Client: The target is Rpo11, a subunit of DNA-directed RNA polymerase from Methanomicrobiaceae. The site is a largely hydrophobic surface formed by helices with neighboring strands and loops.

The target sequence is: MEIKILELNPDSVKILFVGESHTYMNALTQEILTDPRVDVASYNPQLHFTDPELYVSTKDGVDPIAVIIDAARRISADCAELLDAIAKS

My starting minibinder, 68 residues long, is: SKKIIKEFMLEIAKLQYEMGVLEILLKLFYKKIKGDDDVDEEDIEEAKEQIKEKEEKFEKLEKIAEED

Modelled complex:
């Protein structure tokens, strides 16, 4: 995985995800949106031959990087639970 | 049906792996800009080792799925 921080402000961030799929970007974006501290979370539609850009803004002085870290953690934990459930079935 | 289950498990494992790598990268970046201490070579090497461990775990699962 390769990412680039394109813009960083106290309450917003824009991150380029080199070569990532709509599946990955949609999963991450939707999980970020479940956090009530988030104001906006979206990614630009991937055009042919372009990489997706994630934009996240937050409320009340909440760090946008922290909310993305928390979302990634939740998805990873959910994946672990699902894999475990499949293995036991 | 076993092939479909394996493909589904691989996609979930790939998502887990990529989210784990994202967490490590963002934590390292966060320490650089928000921490009181500079990110040093030991911090970078620790992150690289953690990423390598996740990559190896995913690659083992991918190899097992291909052998069936």
């Amino acid at each position: 995985m390769e990412i680039k921080i394109l813009e960083l402000n106290p309450d917003s961030v824009k991150i380029l995800f080199v070569g990532e799929s709509h599946t990955y970007m949609n999963a991450l974006t939707q999980e970020i949106l479940t956090d009530p501290r988030v104001d906006v979370a979206s990614y630009n539609p991937q055009l042919h031959f372009t990489d997706p850009e994630l934009y996240v803004s937050t409320k009340d002085g909440v760090d946008p990087i922290a909310v993305i870290i928390d979302a990634a953690r939740r998805i990873s934990a959910d994946c672990a639970e699902l894999l475990d459930a499949i293995a036991k079935s | 049906s076993k092939k479909i289950i394996k493909e589904f498990m691989l996609e979930i494992a790939k998502l887990q792996y990529e989210m784990g790598v994202l967490e490590i990268l963002l934590k390292l970046f966060y320490k650089k800009i928000k921490g009181d201490d500079d990110v040093d070579e030991e911090d970078i090497e620790e992150a690289k080792e953690q990423i390598k461990e996740k990559e190896e775990k995913f690659e083992k699962l991918e190899k097992i799925a291909e052998e069936d």

Consultant: Every outcome comes from comparing predicted interfaces, so structures and results alike are computed, not measured. Substitutions are always in the binder, and the residues they touch belong to the target. Each round is judged against the parent sequence, meaning the best design so far.

Client: Take methionine 19 to tyrosine with lysine 27 to glutamine, both in the binder's first helix. Met19 rests on the target's Tyr24, Leu28, Ala72 and Ile75, and Lys27 on Ile69.

Consultant: Predicted binding is far weaker, and no reliable pose emerges. A rigid ring may not fit where flexible methionine does, though either substitution could be responsible.

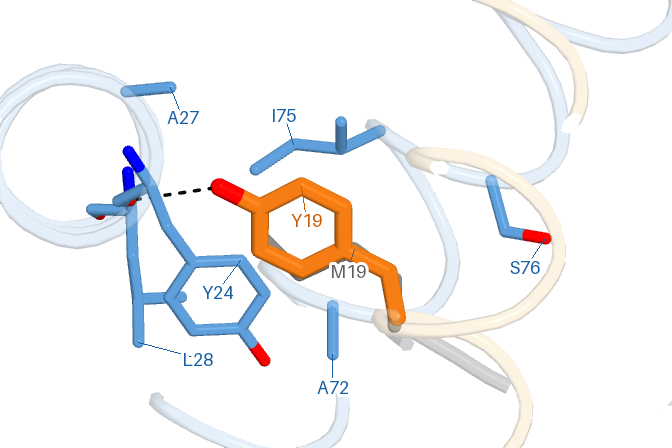
Methionine 19 to tyrosine, old side chain gray and new orange, with target residues including Tyr24, Leu28 and Ile75 in blue. Throughout, dashed lines are the polar contacts of just the one model drawn; the text follows the consensus of the predictions, so the two can differ.

Client: What about phenylalanine 8 to leucine and tyrosine 30 to glutamine? Phe8 touches Leu82 and Ile86, while Tyr30 meets Asp63 and Ile65.

Consultant: That ranks worse. The binder sits differently, with Leu8 against Ile3, Ile65, Ile68 and Ile69, and Gln30 without a lasting partner. The two rings may help locate opposite ends of the helix.

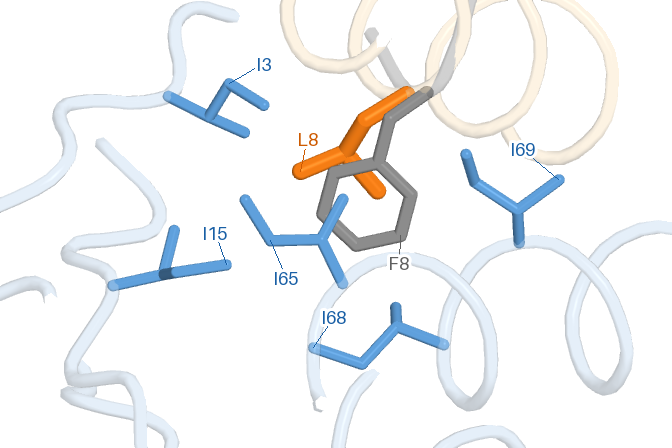
Phenylalanine 8 to leucine, superimposed near target Ile3, Ile65, Ile68 and Ile69.

Client: And phenylalanine 8 to arginine, alanine 13 to threonine and leucine 22 to phenylalanine? Ala13 grazes Leu83, and Leu22 lies among Met1, Ile3, Phe17 and Leu28.

Consultant: The ranking is about level, and the parent sequence stays. In an altered pose, Arg8 forms a salt bridge with Asp63, Phe22 meets Tyr24, Ala72 and Ile75, and Thr13 is free. New contacts perhaps offset those lost.

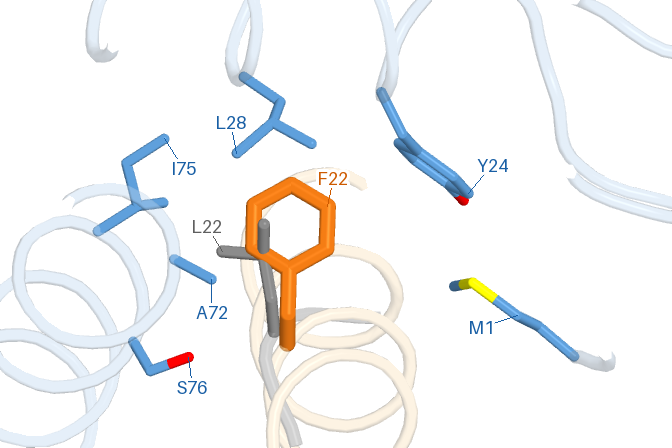
Leucine 22 to phenylalanine, superimposed near target Tyr24, Ala72 and Ile75.

Client: Next is glutamine 16 to valine with glutamate 18 to isoleucine. Gln16 lies along Ser76, Cys79 and Ala80. Glu18 touches Met1 and Tyr24, close to the target's Glu20.

Consultant: Binding is predicted to be weaker. Ile18 keeps Met1 and Tyr24, while Val16 loses Ser76. Both new side chains branch beside the backbone, which may suit a helix poorly.

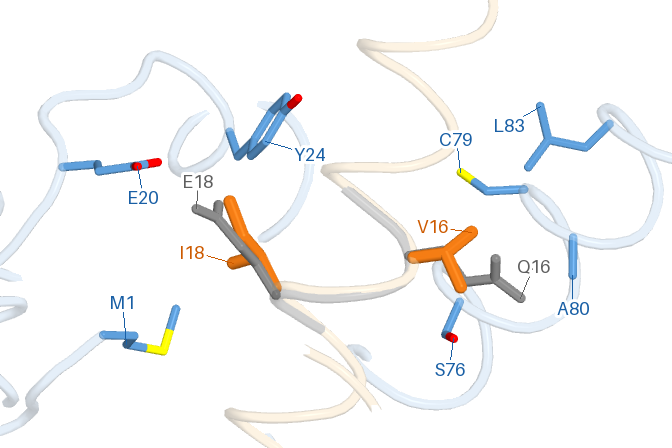
Glutamine 16 to valine and glutamate 18 to isoleucine, with target Met1, Tyr24, Ser76 and Cys79.

Client: How about glutamate 18 to aspartate, plus isoleucine 33 to valine? Ile33 touches the target's Leu8.

Consultant: There is no real change in rank, so neither is kept. Val33 still reaches Leu8. Asp18 loses Tyr24 and stays near Glu20, so any charge repulsion presumably persists.

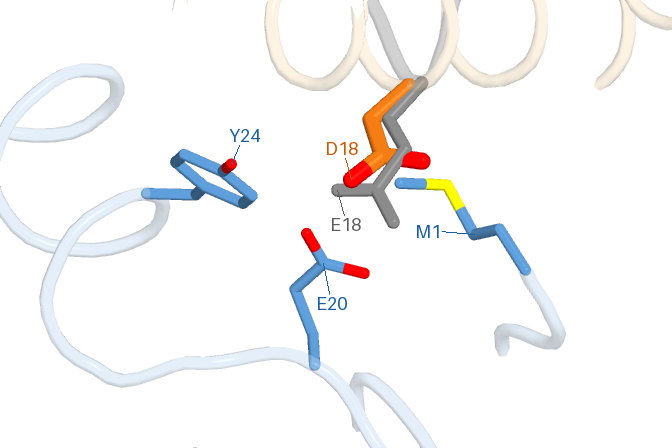
Glutamate 18 to aspartate, with target Met1, Glu20 and Tyr24.

Client: And glutamate 18 to leucine with glycine 20 to asparagine? The binder's Gly20 has no regular target contact.

Consultant: This ranks better and becomes the parent sequence. Leu18 covers Met1 and Tyr24 without placing a negative charge beside Glu20, and Asn20 hydrogen-bonds to Ser76. The binder's Glu11 and Lys14 also engage Tyr24, while its Met19 loses Tyr24 and Leu28. Less repulsion and added hydrogen bonds probably help, but their shares cannot be separated.

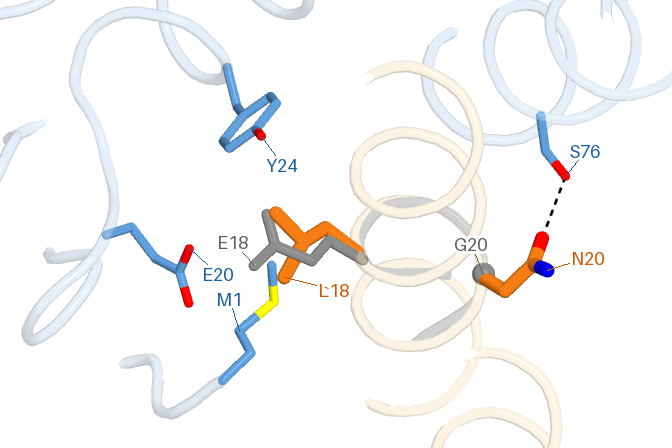
Glutamate 18 to leucine and glycine 20 to asparagine, with target Met1, Glu20, Tyr24 and Ser76.

Client: Now lysine 27 to threonine, phenylalanine 29 to valine and leucine 61 to histidine. Lys27 touches Ile69 near Arg73, and Phe29 spans Ile5, Leu8 and Ile65. Leu61, in the second helix, has no steady partner.

Consultant: Predicted binding is stronger, and all three carry forward. Thr27 only brushes Ile69, Val29 keeps just Ile65, and His61 reaches Leu83. Removing a positive charge near Arg73 may help, as may the new Leu83 contact.

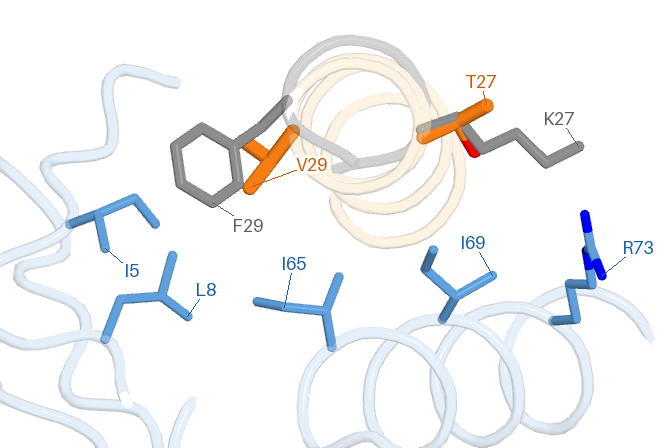
Phenylalanine 29 to valine and lysine 27 to threonine, with target Ile65, Ile69 and Arg73.

Client: What of glutamate 23 to aspartate, leucine 25 to lysine and isoleucine 44 to lysine? Glu23 forms a salt bridge with Arg73, Leu25 touches Ile3, and Ile44 sits off the interface in the second helix.

Consultant: It ranks far worse. The binder shifts, leaving Asp23 and Lys44 without partners and Lys25 skimming Leu83. Shortening the acid or putting a charge against Ile3 could undo the earlier pose.

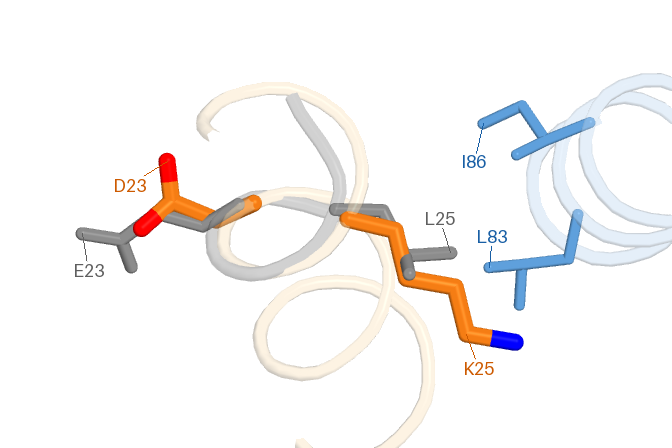
Leucine 25 to lysine and glutamate 23 to aspartate, superimposed with target Leu83 and Ile86 in view.

Client: Suppose leucine 25 to lysine comes with leucine 15 to methionine and glutamine 16 to lysine. Leu15 touches Tyr24, Ile75 and Cys79, and Gln16 now meets Ser76 and Cys79.

Consultant: Expect much weaker binding. In a changed pose, Met15 lies among Tyr24, Leu28, Ala72 and Ile75, and Lys16 pairs with Glu20. Lys25, again displaced from Ile3, is the shared suspect.

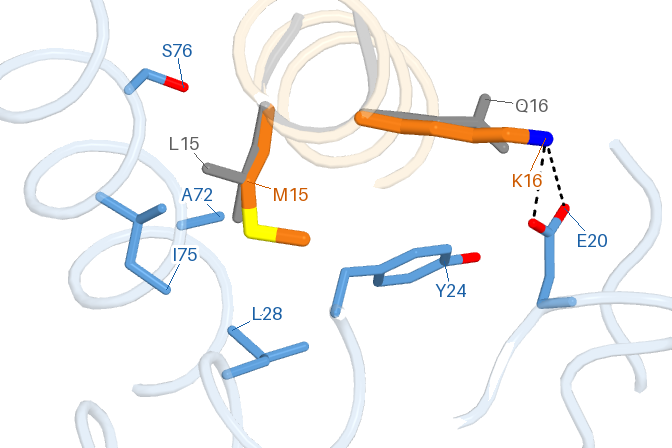
Leucine 15 to methionine and glutamine 16 to lysine, superimposed near target Glu20, Tyr24 and Ile75.

Client: What if glutamine 16 to lysine is paired with glutamate 23 to aspartate, at the Ser76 and Arg73 contacts?

Consultant: The pair ranks worse. Lys16 lies along Ser76, Cys79 and Ala80, and Asp23 keeps the salt bridge. The binder's Ala13 loses Leu83, but the contacts explain little.

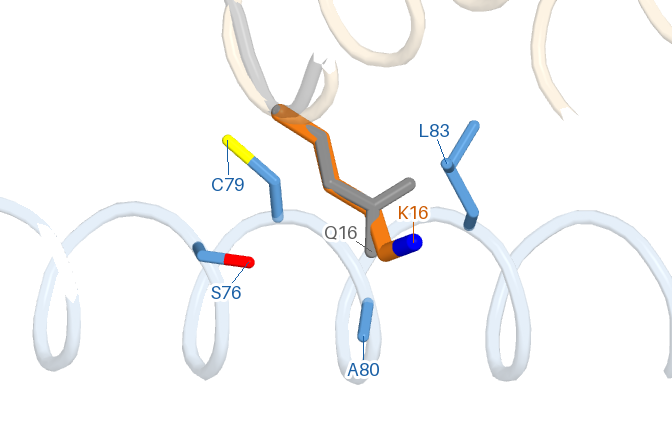
Glutamine 16 to lysine, with target Ser76, Cys79 and Ala80.

Client: Consider lysine 14 to asparagine, valine 21 to threonine and leucine 26 to asparagine. Lys14 touches Tyr24, Val21 touches Met1, and Leu26 nestles among Ile3, Ile65, Ile68 and Ile69.

Consultant: Modelled binding is far weaker, with no dependable placement. A polar amide among four isoleucines seems the likeliest cost, although this round does not isolate it.

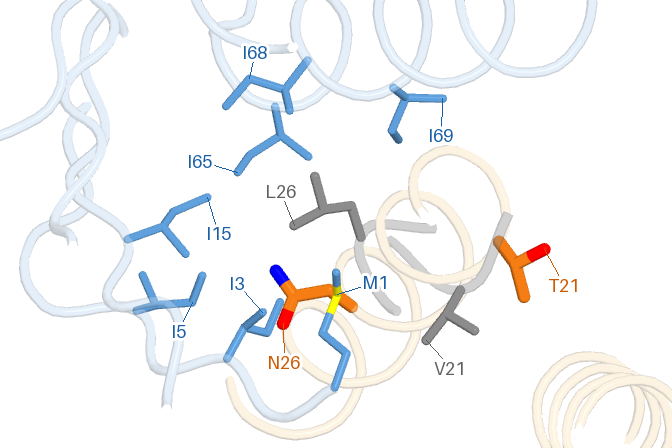
Leucine 26 to asparagine and valine 21 to threonine, superimposed near target Met1, Ile3, Ile65 and Ile68.

Client: Back to glutamine 16 to lysine and glutamate 23 to aspartate, adding aspartate 40 to tyrosine. Asp40 is in a loop, with no steady target contact.

Consultant: That ranks worse than the parent sequence. Lys16 and Asp23 make the same contacts as without it, and Tyr40 finds no partner, so it apparently adds little.

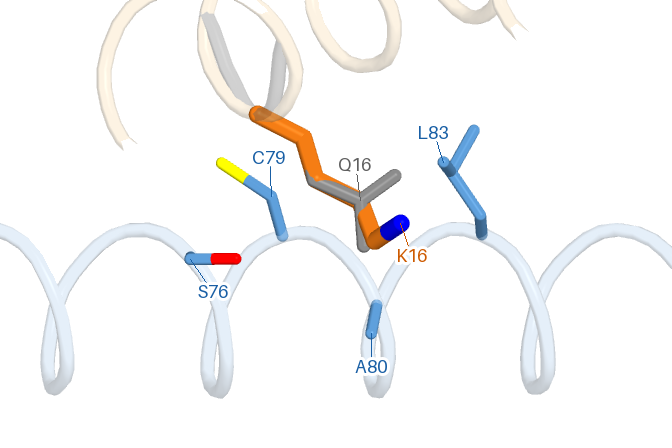
Glutamine 16 to lysine, with target Ser76, Cys79, Ala80 and Leu83.

Client: And isoleucine 12 to leucine with leucine 18 to histidine? Ile12 sits on Cys79, Leu82 and Leu83, and Leu18 on Met1 and Tyr24.

Consultant: The design ranks far worse. It docks differently, with Leu12 at Met1, Ile3 and Phe17, and His18 at Cys79. Either the altered shape at 12 or the added polarity at 18 might unsettle the fit.

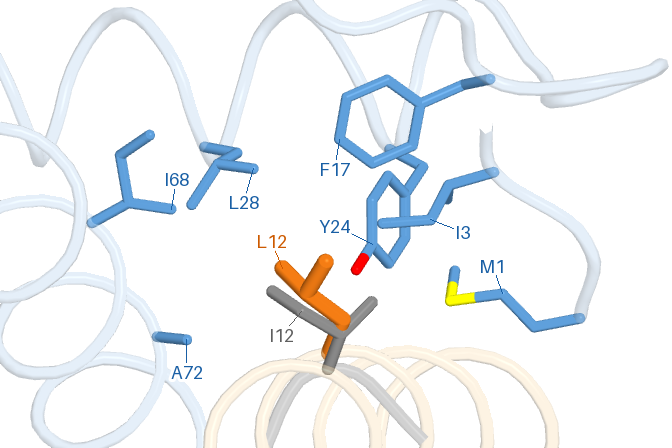
Isoleucine 12 to leucine, superimposed near target Met1, Ile3 and Phe17.

Client: How do lysine 14 to leucine, glutamate 23 to tryptophan and leucine 26 to glutamate fare? The originals meet Tyr24, Arg73 and the isoleucine cluster, respectively.

Consultant: Much weaker binding is predicted, and the pose is uncertain. Burying a charge among isoleucines is probably costly, and tryptophan cannot replace the salt bridge.

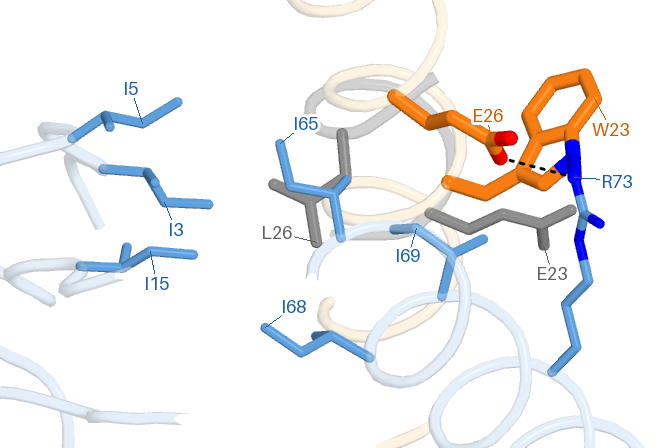
Leucine 26 to glutamate and glutamate 23 to tryptophan, with target Ile3, Ile68, Ile69 and Arg73.

Client: What about just glutamine 16 to lysine and leucine 25 to lysine, at the Ser76 and Ile3 contacts?

Consultant: Those two rank far worse. The binder moves, taking Lys16 to Met1 and Glu20, and Lys25 to Leu83. Lys16 leaves the pose intact in rounds without Lys25, which points toward Lys25.

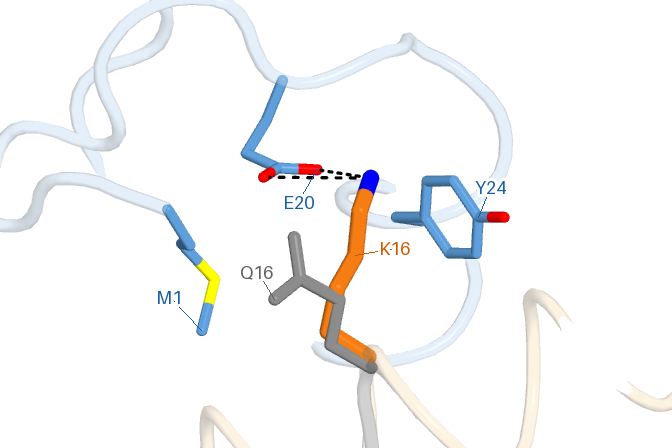
Glutamine 16 to lysine, superimposed near target Met1, Glu20 and Tyr24.

Client: And leucine 15 to methionine with leucine 25 to lysine, leaving Gln16 alone? Those leucines' partners include Ile75 and Ile3, respectively.

Consultant: Predicted binding is again far weaker. In the shifted pose, Met15 meets Leu28, Ala72 and Ile75, and Lys25 meets Leu83. Every Lys25 variant relocates, suggesting that Ile3 needs a nonpolar neighbor.

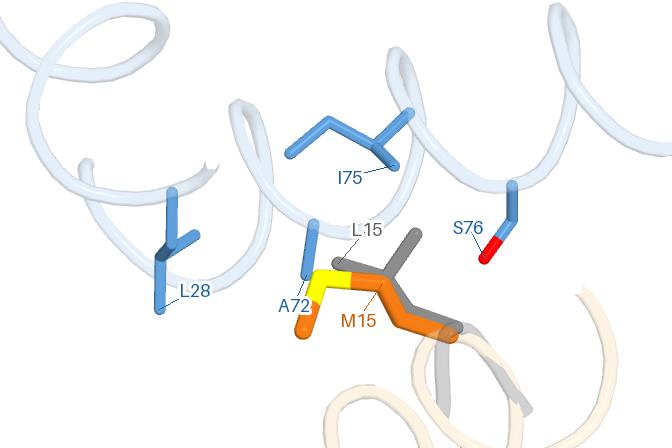
Leucine 15 to methionine, superimposed near target Leu28, Ala72 and Ile75.

Client: What about lysine 14 to histidine, leucine 18 to isoleucine and leucine 22 to arginine? The first two touch Tyr24, Leu18 also meets Met1, and Leu22 contacts Met1, Ile3, Phe17 and Leu28.

Consultant: It ranks worse. His14 hydrogen-bonds to Tyr24, and Ile18 loses Met1. Arg22 pairs with Glu20 and hydrogen-bonds to the backbone of Thr23, but retains only Phe17 of its former partners. The polar gains seem not to repay the lost packing.

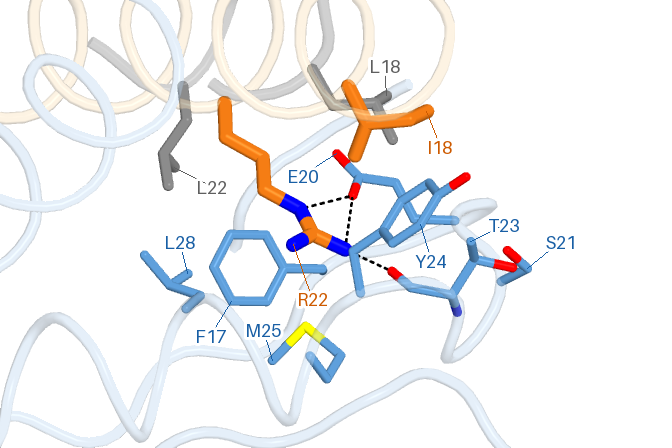
Leucine 22 to arginine and leucine 18 to isoleucine, with target Phe17, Glu20, Thr23 and Tyr24.

Client: Which design leads overall?

Consultant: The one carrying Leu18, Asn20, Thr27, Val29 and His61. It ranks far better than the start, and its interface is confidently predicted.

Its sequence is: SKKIIKEFMLEIAKLQYLMNVLEILLTLVYKKIKGDDDVDEEDIEEAKEQIKEKEEKFEKHEKIAEED

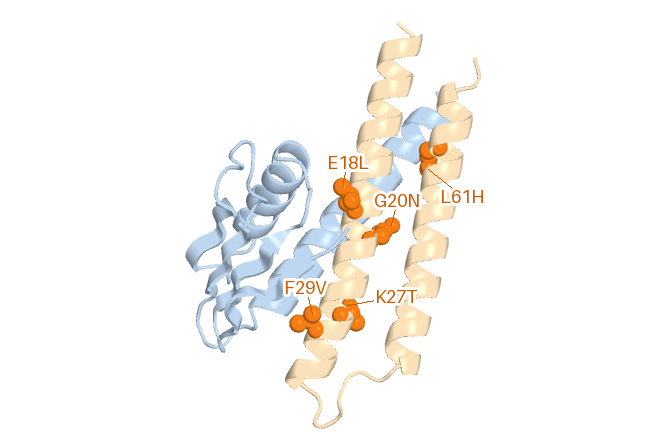
The final complex, with the target pale blue, the binder pale orange and side chains differing from the start as orange spheres.

Client: So what does this target want from a binder?

Consultant: The predictions favor a helix with a continuous hydrophobic face. The binder's Phe8, Ile12, Leu15 and Met19 follow the target helix from Ala72 to Ile86. Its Leu18, Leu22, Leu25 and Leu26 cover the target's Met1, Ile3, Phe17, Tyr24 and isoleucine cluster. Around that face, the favored design sets Gln16 and Asn20 against target Ser76, Glu23 against Arg73, Tyr30 and Lys34 against Asp63, and His61 against Leu83. It also has neutral residues at 18 and 27, where the start has like charges close to the target's.

The predictions argue against charged or polar side chains at binder positions 22, 25 and 26, and more tentatively against tyrosine at 19 or replacing Gln16. Because the substitutions come in groups, each of these single-position preferences remains an inference.